Q: The target is a bacterial GIY-YIG nuclease family protein: MKRPVIYILSNERNTVLYIGVTSNLIQRVYQHKHKTIRGFSAKYNLTKLVYFETFDDMDNAITREKRLKQWHRRWQERLIGEMNPDWRDLYFDII

The starting binder is an antibody Fv, numbered sequentially along each chain: VH: QITLKESGPTLVKPTQTLTLTCTFSGFSFSTGFIAISWIRQPPGKALEWLASIDPDGFTSNNPSLKSRLTVTKDTSKNQVVLTMTNMDPVDTATYYCARTDHKTASHDAFDVWGQGTLVTVSS VL: DIQMTQSPSSLSTSVGDRVTITCRASQGIPSALAWYQQKPGKAPKLLIYAASSLQSGVASRFSGSGSGTDFTFTISSLQPEDVATYFCQQYASIQPTFGQGTKLEIK

This is the structural model for those sequences.
Amino acid sequence: MKRPVIYILSNERNTVLYIGVTSNLIQRVYQHKHKTIRGFSAKYNLTKLVYFETFDDMDNAITREKRLKQWHRRWQERLIGEMNPDWRDLYFDII
Amino acid sequence: QITLKESGPTLVKPTQTLTLTCTFSGFSFSTGFIAISWIRQPPGKALEWLASIDPDGFTSNNPSLKSRLTVTKDTSKNQVVLTMTNMDPVDTATYYCARTDHKTASHDAFDVWGQGTLVTVSS
Amino acid sequence: DIQMTQSPSSLSTSVGDRVTITCRASQGIPSALAWYQQKPGKAPKLLIYAASSLQSGVASRFSGSGSGTDFTFTISSLQPEDVATYFCQQYASIQPTFGQGTKLEIK
């Protein structure tokens, strides 16, 4: 069963972040890694999965995504660090 | 046993500056995803959000009041302070502090409130 | 900002009755809505968050439903201690806004 997921991508140096929402995390991150999605993430080579959070319904996931985009960067970094203190690419943990 | 308590003057004259203190216990405000907010309720009217502050010192203010409001914190005293300038009789209200915990499922809902303090603005 | 319109403004009913209160947002807020109970002279108490999720320690007779713009708060069987004003709050935007409230009384 696919579940709504918010996720955060970074570039290799962790200087640029992208926040998204999807119902298929593995497929969406694969698309980002292979640049089959045009836009901001492709332009800045944002392919490292540094954070994700699952939800029971899409409305809650969308609400969370919009609120996270409004956070100042320090809060976004703190959230990532609590799940993923080493800022590893979590994609290889979920495939 | 999370608690918040408002303190400060209950009577202020027009044009004076109001200073209110929110003293809290039962949680850490040094790191994390907690915000403390000031919210007021004029007698018989709806609640109105005034301002919020987080542990990093970032603030947000109600745009309609932004030039009149300052929120500061003293983490060592577990306190958040609201300063509101140029008080007017229409600012008569019960003033609350309340917290949000953005890490929990309740998101920006206010999960704990202080008891409130009535501030009357009168000559 | 997102305006919250609540109805009815007051309601008088009997112990044991089902109570329904509605809240409408001026624009979509998916499920970013909370319901509060405020007894006279007291601070608000969070009852429902995320439109339908019951806050810990809140009685199961309270419930919420809806998404988008139209939301409903229900007390399945009114108790004497439920006399209060109830309001909704949206938290979809940075500036939270509140409904004007529904004063609930017992006949």
């Amino acid at each position: 069963m696919k579940r709504p997921v918010i996720y955060i991508l970074s570039n290799e140096r962790n200087t640029v972040l992208y926040i998204g929402v999807t119902s298929n995390l593995i497929q969406r991150v694969y698309q980002h890694k292979h640049k089959t999605i045009r836009g901001f993430s492709a332009k800045y080579n944002l392919t490292k999965l540094v954070y994700f959070e699952t939800f029971d319904d899409m409305d809650n996931a969308i609400t969370r995504e919009k609120r996270l985009k409004q956070w100042h960067r320090r809060w976004q970094e703190r959230l990532i660090g609590e799940m993923n203190p080493d800022w590893r690419d979590l994609y290889f943990d979920i495939i | 046993q999370i608690t918040l308590k408002e303190s400060g003057p209950t009577l202020v004259k027009p044009t004076q500056t109001l200073t209110l203190t929110c003293t809290f216990s039962g949680f850490s405000f040094s790191t994390g995803f907690i915000a403390i907010s000031w919210i007021r309720q004029p007698p018989g009217k709806a609640l109105e959000w005034l301002a919020s502050i987080d542990p990093d010192g970032f603030t947000s203010n109600n745009p309609s009041l932004k030039s009149r409001l300052t929120v500061t914190k003293d983490t060592s005293k577990n306190q958040v302070v609201l300063t509101m300038t140029n008080m007017d009789p229409v600012d008569t209200a019960t003033y609350y502090c309340a917290r949000t915990d953005h890490k929990t499922a309740s998101h920006d809902a206010f999960d704990v409130w202080g008891q409130g303090t009535l501030v009357t603005v009168s000559s | 900002d997102i305006q919250m319109t609540q109805s009815p403004s007051s309601l008088s009913t009997s112990v044991g009755d089902r109570v329904t209160i509605t809240c409408r947002a001026s624009q979509g807020i998916p499920s970013a809505l909370a319901w509060y109970q405020q007894k006279p002279g007291k601070a608000p108490k969070l009852l429902i968050y995320a439109a339908s999720s019951l806050q810990s320690g809140v009685a199961s007779r309270f419930s919420g439903s809806g998404s988008g713009t139209d939301f409903t708060f229900t007390i399945s069987s009114l108790q004497p201690e439920d006399v209060a004003t109830y309001f909704c709050q949206q938290y979809a935007s940075i500036q939270p806004t509140f409904g004007q409230g529904t004063k609930l009384e017992i006949k």

Where do they meet?

A: Every structure and effect described here is an unverified computational prediction. The site is mostly helical, and I mark binder residues VH or VL, leaving target residues unprefixed.

VH F33 lies against W71, W75, R78, L79 and E82, and VH H102 meets the same tryptophans. VH D56 forms salt bridges with R74 and R78, VH K103 with E82, and VH D108 with R67, while VH F58 rests on H72. The VL loops reach D59, T63, R67 and Q70. This Fv is the working design until a variant outranks it.

Q: Tell me plainly whether VH D56S, VH F58L and VL S31T together help or harm binding.

A: They are predicted to harm it greatly, and the variant has no reliable placement on the target. Serine removes the charge that VH D56 offers R74 and R78, leucine replaces the ring against H72, and threonine adds a methyl near D59. The lost salt bridges are a plausible cause, but no substitution is isolated.

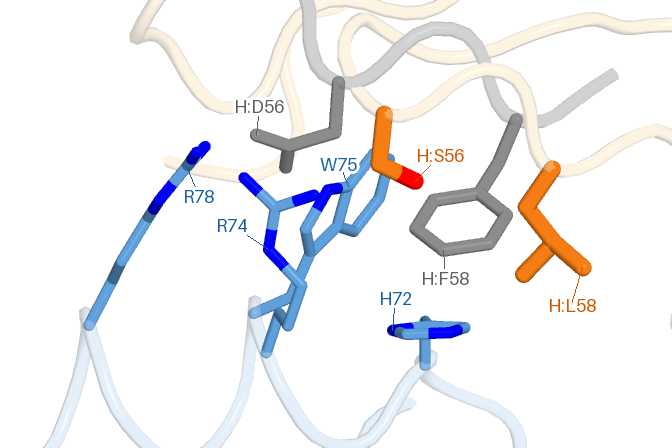
VH D56S and F58L, with old side chains gray, new ones orange, and target H72, R74, W75 and R78 blue. Each close-up shows one of several predicted models, with close polar atoms joined by dashes; some don't hold up in repeat predictions, and the text doesn't count them.

Q: Would VH D56Y, VH D108E and VL P30R hurt how this binder sticks?

A: Yes, they're predicted to hurt, with no dependable bound structure. Tyrosine cannot make the salt bridges of VH D56, glutamate lengthens the acid paired with R67, and arginine replaces a rigid proline against D59. Any of these could contribute.

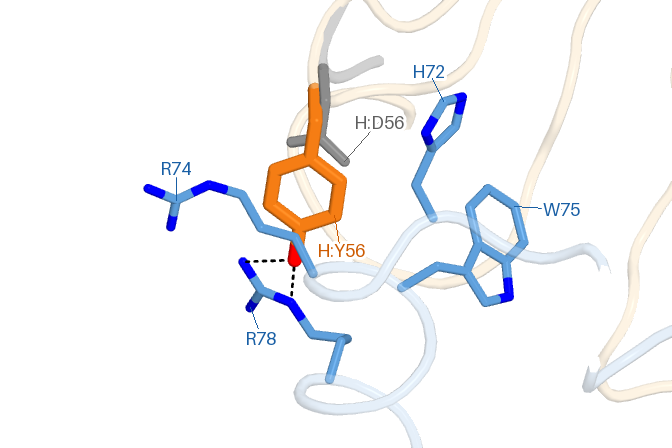
VH D56Y with target H72, R74, W75 and R78.

Q: I'm curious whether VH F58S alone leaves the target bound more firmly than the working design does.

A: No, much less firmly, by prediction. The phenylalanine in CDR-H2 covers H72, and with serine the complex is no longer modelled reliably. A small polar side chain probably cannot replace that packing surface.

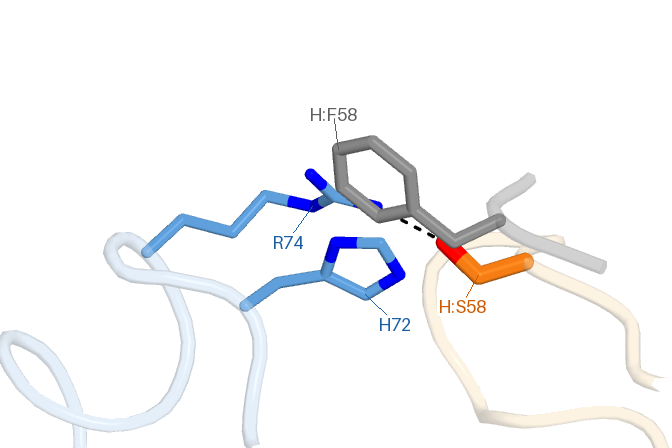
VH F58S with target H72 and R74.

Q: With VH F33Y, VH F58N and VL A50S, is binding tightened or loosened?

A: Greatly loosened, by the look of the prediction, which settles on no clear arrangement. Tyrosine brings a hydroxyl to the largely nonpolar patch around W71, W75 and L79, and asparagine removes the ring on H72. VL A50 only grazes N60, so the VH substitutions are the likelier causes.

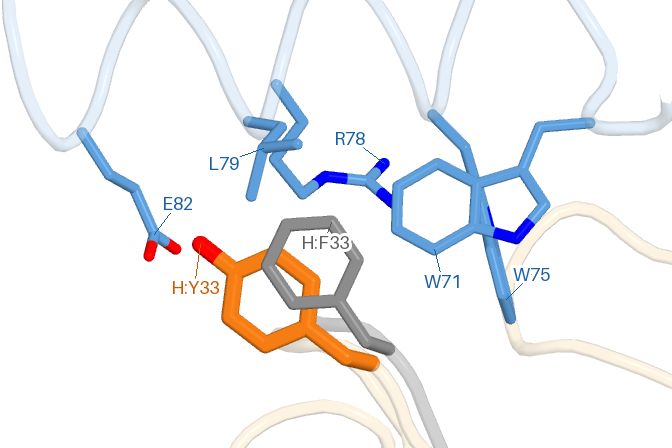
VH F33Y, overlaid on the earlier design's pose, with target W71, W75, R78, L79 and E82.

Q: Can VL S93D be regarded as beneficial for engaging the target?

A: Yes, it is predicted to be beneficial, and it joins the working design. Both serine and aspartate at this CDR-L3 position hydrogen-bond to R67 through the backbone, and VH G32 gains a backbone hydrogen bond to W75. A negative charge may suit the surroundings of R67, although no new salt bridge appears.

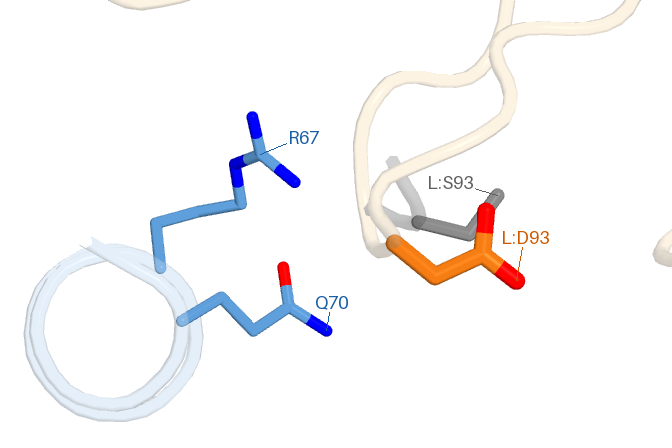
VL S93D with target R67 and Q70.

Q: Is the VH F58Y variant a weaker or stronger partner?

A: Weaker, it appears from the prediction. Tyrosine rests on H72 as phenylalanine does, but the backbone bond between VH G32 and W75 disappears. The extra hydroxyl may shift how the loops sit; the local contact alone doesn't explain the decline.

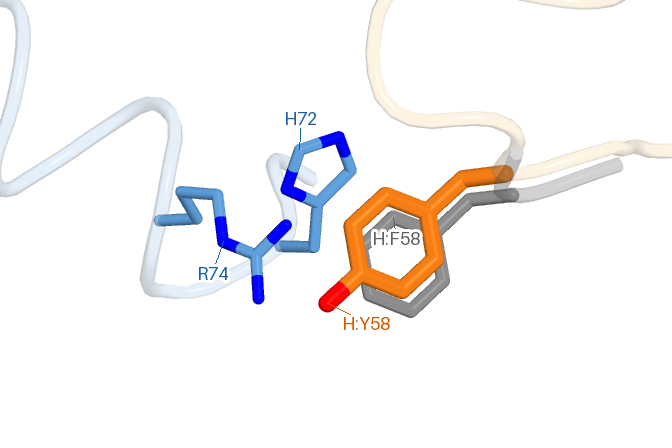
VH F58Y with target H72 and R74.

Q: Tell me plainly whether VH I34V helps or harms binding.

A: It harms predicted binding severely. Either residue only brushes W75, yet VH G32 loses its bond to W75, and VH D54 trades a hydrogen bond to H72 for one to W75. Isoleucine's extra carbon may support the shape of CDR-H1 and its neighbours from within.

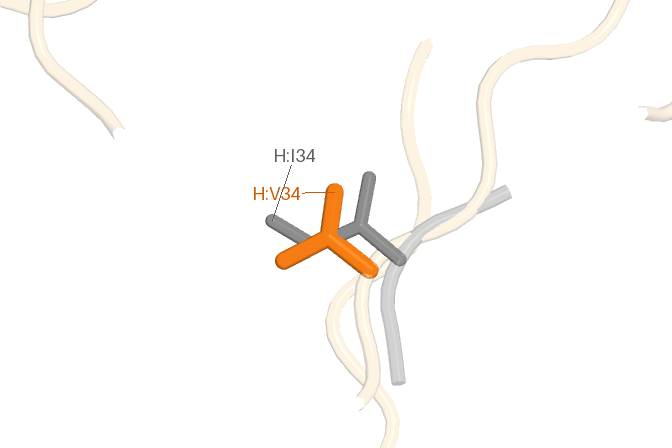
VH I34V, with no target residue close enough to be drawn.

Q: Would VH F33L, VH H102P and VL P30Y hurt the binder's hold?

A: Yes, they're expected to hurt badly, leaving no credible docking. The VH substitutions remove both rings that meet W71 and W75, and proline constrains a stretch of CDR-H3 with a backbone bond to R64. Tyrosine adds bulk near D59. Their separate costs are unknown.

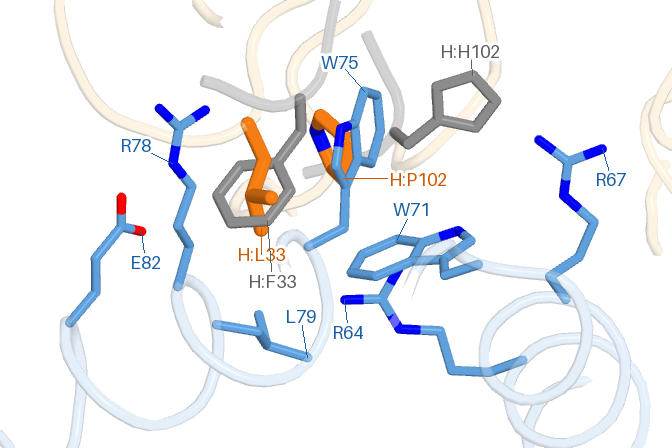
VH F33L and H102P with target residues including R64, W71, W75 and L79.

Q: Do VH I34E, D54N and F58M leave the target bound more firmly?

A: No, far less firmly in the prediction, and the binding geometry is uncertain. Glutamate puts a charge where isoleucine may support the loop, asparagine neutralizes an aspartate that bonds to H72 and lies against W75, and flexible methionine replaces the ring on H72. Each might unsettle this region.

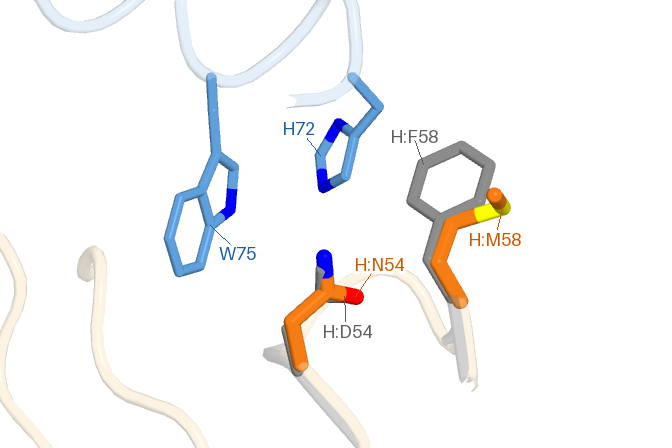
VH F58M and D54N, overlaid on the earlier design's pose, with target H72 and W75.

Q: With VH T31D, VH G32D and VL S31Y, is binding tightened or loosened?

A: Sharply loosened, as computed, with no trustworthy placement. In the working design, VH T31 hydrogen-bonds to R78, and VH G32 has backbone bonds to W75 and R78. Acids might seem suited to that arginine, but the glycine position may have no room for a side chain. The tyrosine could also crowd D59, N60 and T63.

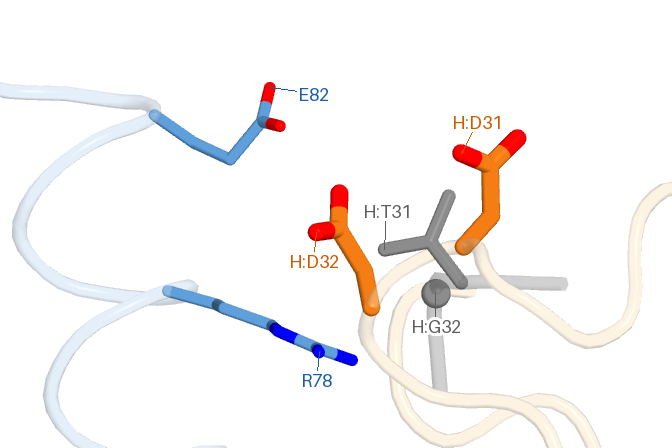
VH G32D and T31D with target R78 and E82.

Q: Can VH F33L, VH H102F and VL D93S be regarded as beneficial?

A: No, they are predicted to be highly detrimental, and no convincing complex emerges. Leucine shrinks the surface offered to W71 and W75, phenylalanine keeps a ring there but lacks histidine's polar nitrogens, and serine undoes the favorable substitution near R67. The blame cannot be divided among them.

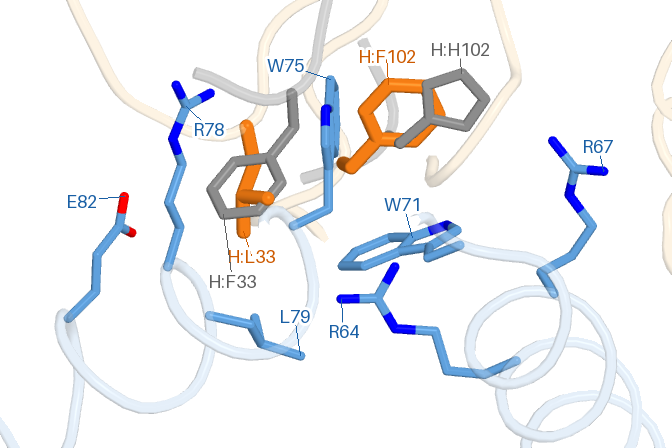
VH F33L and H102F with target residues including R64, W71, W75 and L79.

Q: Is the VL A32N variant a weaker or stronger partner?

A: Much weaker, according to the prediction. This CDR-L1 alanine sits against T63, and a larger, polar amide may not fit. That remains an inference, since the variant's placement is too uncertain to show its contacts.

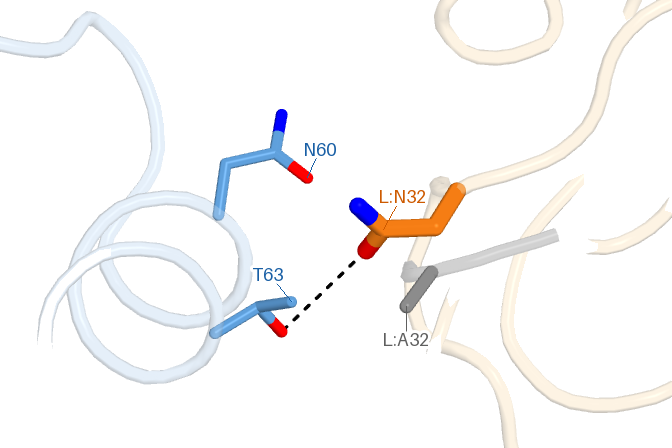
VL A32N with target N60 and T63.

Q: Plainly, does VL I94N help or harm binding?

A: It is predicted to help, and the working design takes it on. Isoleucine only skims R67 and Q70, whereas asparagine hydrogen-bonds to R67, suggesting that an amide better suits these polar neighbours. CDR-L1 adjusts too: VL S31 gains packing on D59 and hydrogen bonds to T63, while VL A32 loses its packing on T63.

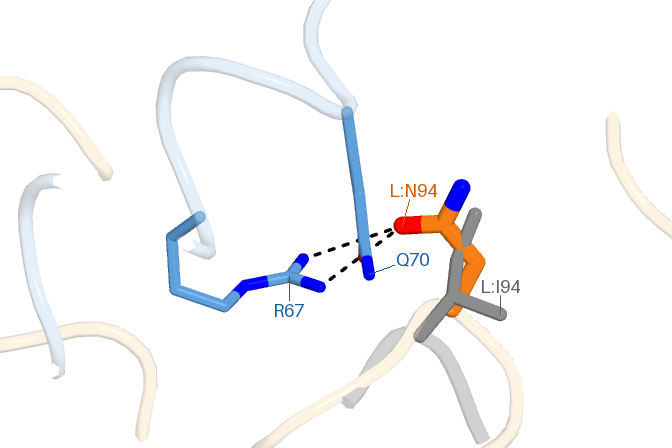
VL I94N with target R67 and Q70.

Q: Would VH F58P hurt how the binder sticks?

A: Yes, it's predicted to hurt a great deal. Proline gives up the packing on H72 and makes no consistent target contact, and VH T31 loses its hydrogen bond to R78. Proline's restricted backbone may also distort CDR-H2.

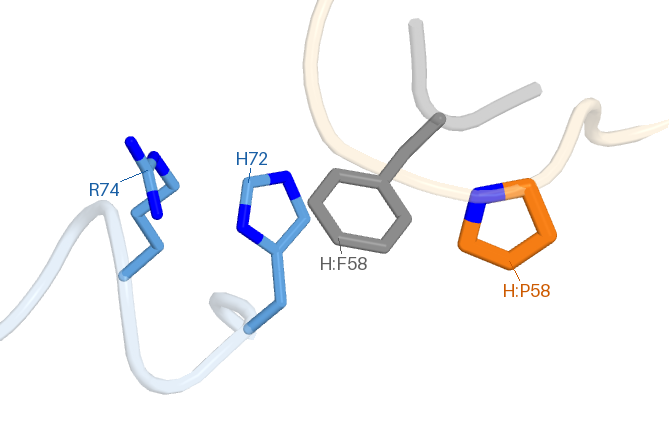
VH F58P with target H72 and R74.

Q: I'm curious whether VH F58I, VH K103Y and VL A92L leave the target bound more firmly.

A: Yes, more firmly as modelled, and all three enter the working design. Isoleucine keeps the contact with H72. Tyrosine exchanges lysine's salt bridge with E82 for packing on L79 and E82, retaining the backbone bond to R64. Where VL A92 scarcely reaches R67 and Q70, leucine makes backbone bonds to both and leans on K66. This design alone cannot assign the credit.

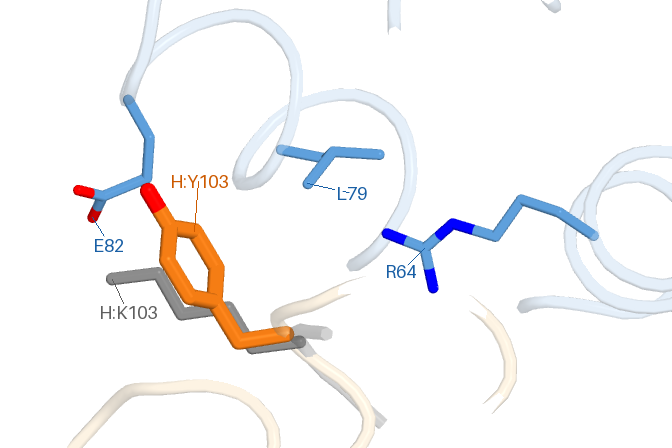
VH K103Y with target R64, L79 and E82.

Q: With VH Y103D, VL A32N and VL D93G, is binding tightened or loosened?

A: Much loosened, going by the prediction, with no well-defined complex. Aspartate replaces the ring on L79 and E82 with a charge that E82 could repel. Glycine removes the acid near R67, and VL A32N, beside T63, is already unfavorable alone in an earlier design.

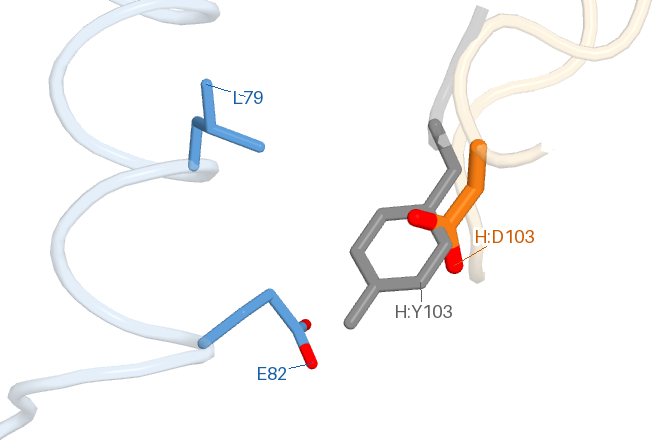
VH Y103D, overlaid on the earlier design's pose, with target L79 and E82.

Q: Can VH F33M be regarded as beneficial?

A: No, it is computed to be strongly detrimental. Methionine still meets W71, R78 and L79 but loses W75 and E82. Hydrogen bonds also vanish between VH T31 and R78, VH D56 and W75, and VH Y103 and R64. The broad, flat ring seems to seat the surrounding loops as well.

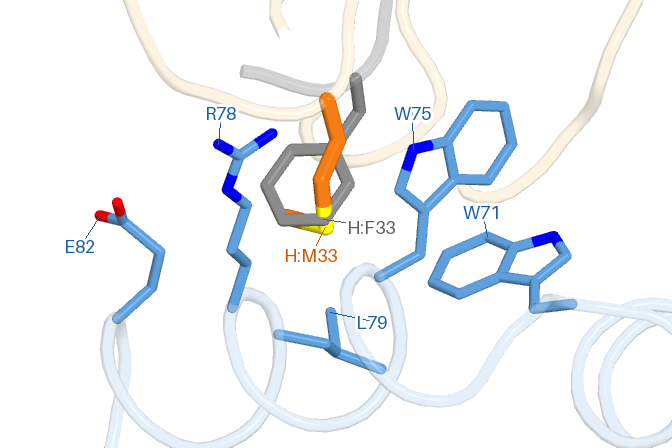
VH F33M with target W71, W75, R78, L79 and E82.

Q: Is the VH Y103K variant a weaker or stronger partner?

A: Apparently neither, by prediction, so the working design keeps tyrosine. Lysine restores the E82 salt bridge in place of packing on L79 and E82, and the backbone bond to R64 persists. This even trade suggests that the earlier gain comes from VL A92L, VH F58I or both.

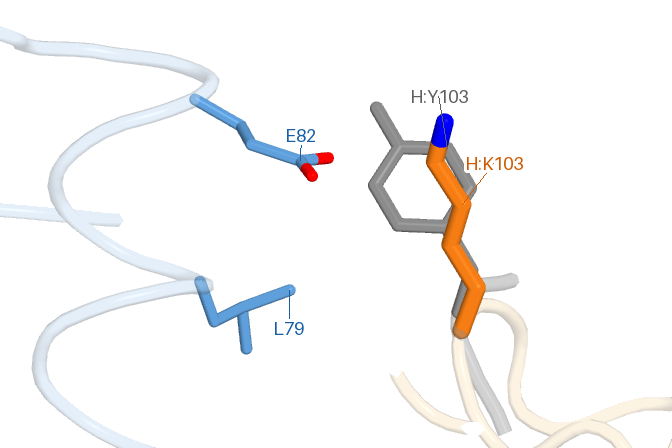
VH Y103K with target L79 and E82.

Q: Which design is best overall?

A: The one carrying VH F58I and K103Y with VL A92L, S93D and I94N, predicted to bind far better than the start: VH: QITLKESGPTLVKPTQTLTLTCTFSGFSFSTGFIAISWIRQPPGKALEWLASIDPDGITSNNPSLKSRLTVTKDTSKNQVVLTMTNMDPVDTATYYCARTDHYTASHDAFDVWGQGTLVTVSS VL: DIQMTQSPSSLSTSVGDRVTITCRASQGIPSALAWYQQKPGKAPKLLIYAASSLQSGVASRFSGSGSGTDFTFTISSLQPEDVATYFCQQYLDNQPTFGQGTKLEIK

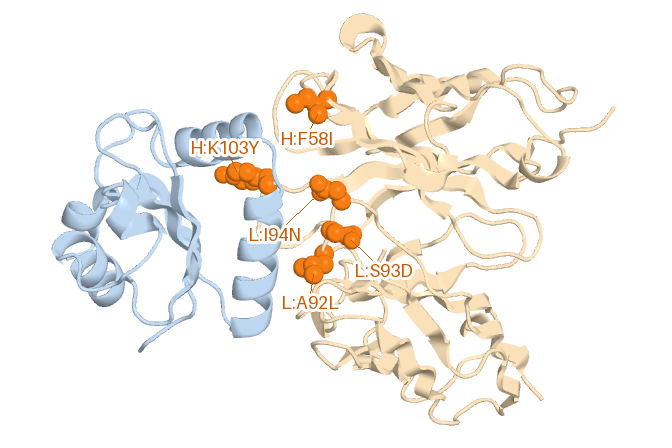
The final complex, with the target pale blue, the binder pale orange, and side chains that differ from the start as orange spheres.

Q: What does this target want from a binder?

A: The predictions favor a nonpolar core with polar partners around it. Phenylalanine at VH 33 carries the patch around W71, W75 and L79, supported by VH H102. VH T31, G32 and D56 engage R78, with the aspartate also bridging to R74, though these three and VH H102 are varied only in combinations. VH 58 appears to need a sizeable hydrophobic side chain on H72, such as phenylalanine or, in the final combination, isoleucine. VH 103 accepts tyrosine or lysine.

Near K66, R67 and Q70, the predictions favor aspartate at VL 93, a hydrogen-bonding asparagine at VL 94 and probably leucine at VL 92. They disfavor methionine at VH 33, serine, proline or tyrosine at VH 58, asparagine in place of the small VL A32, and trimming VH I34 to valine, even though that residue hardly contacts the target.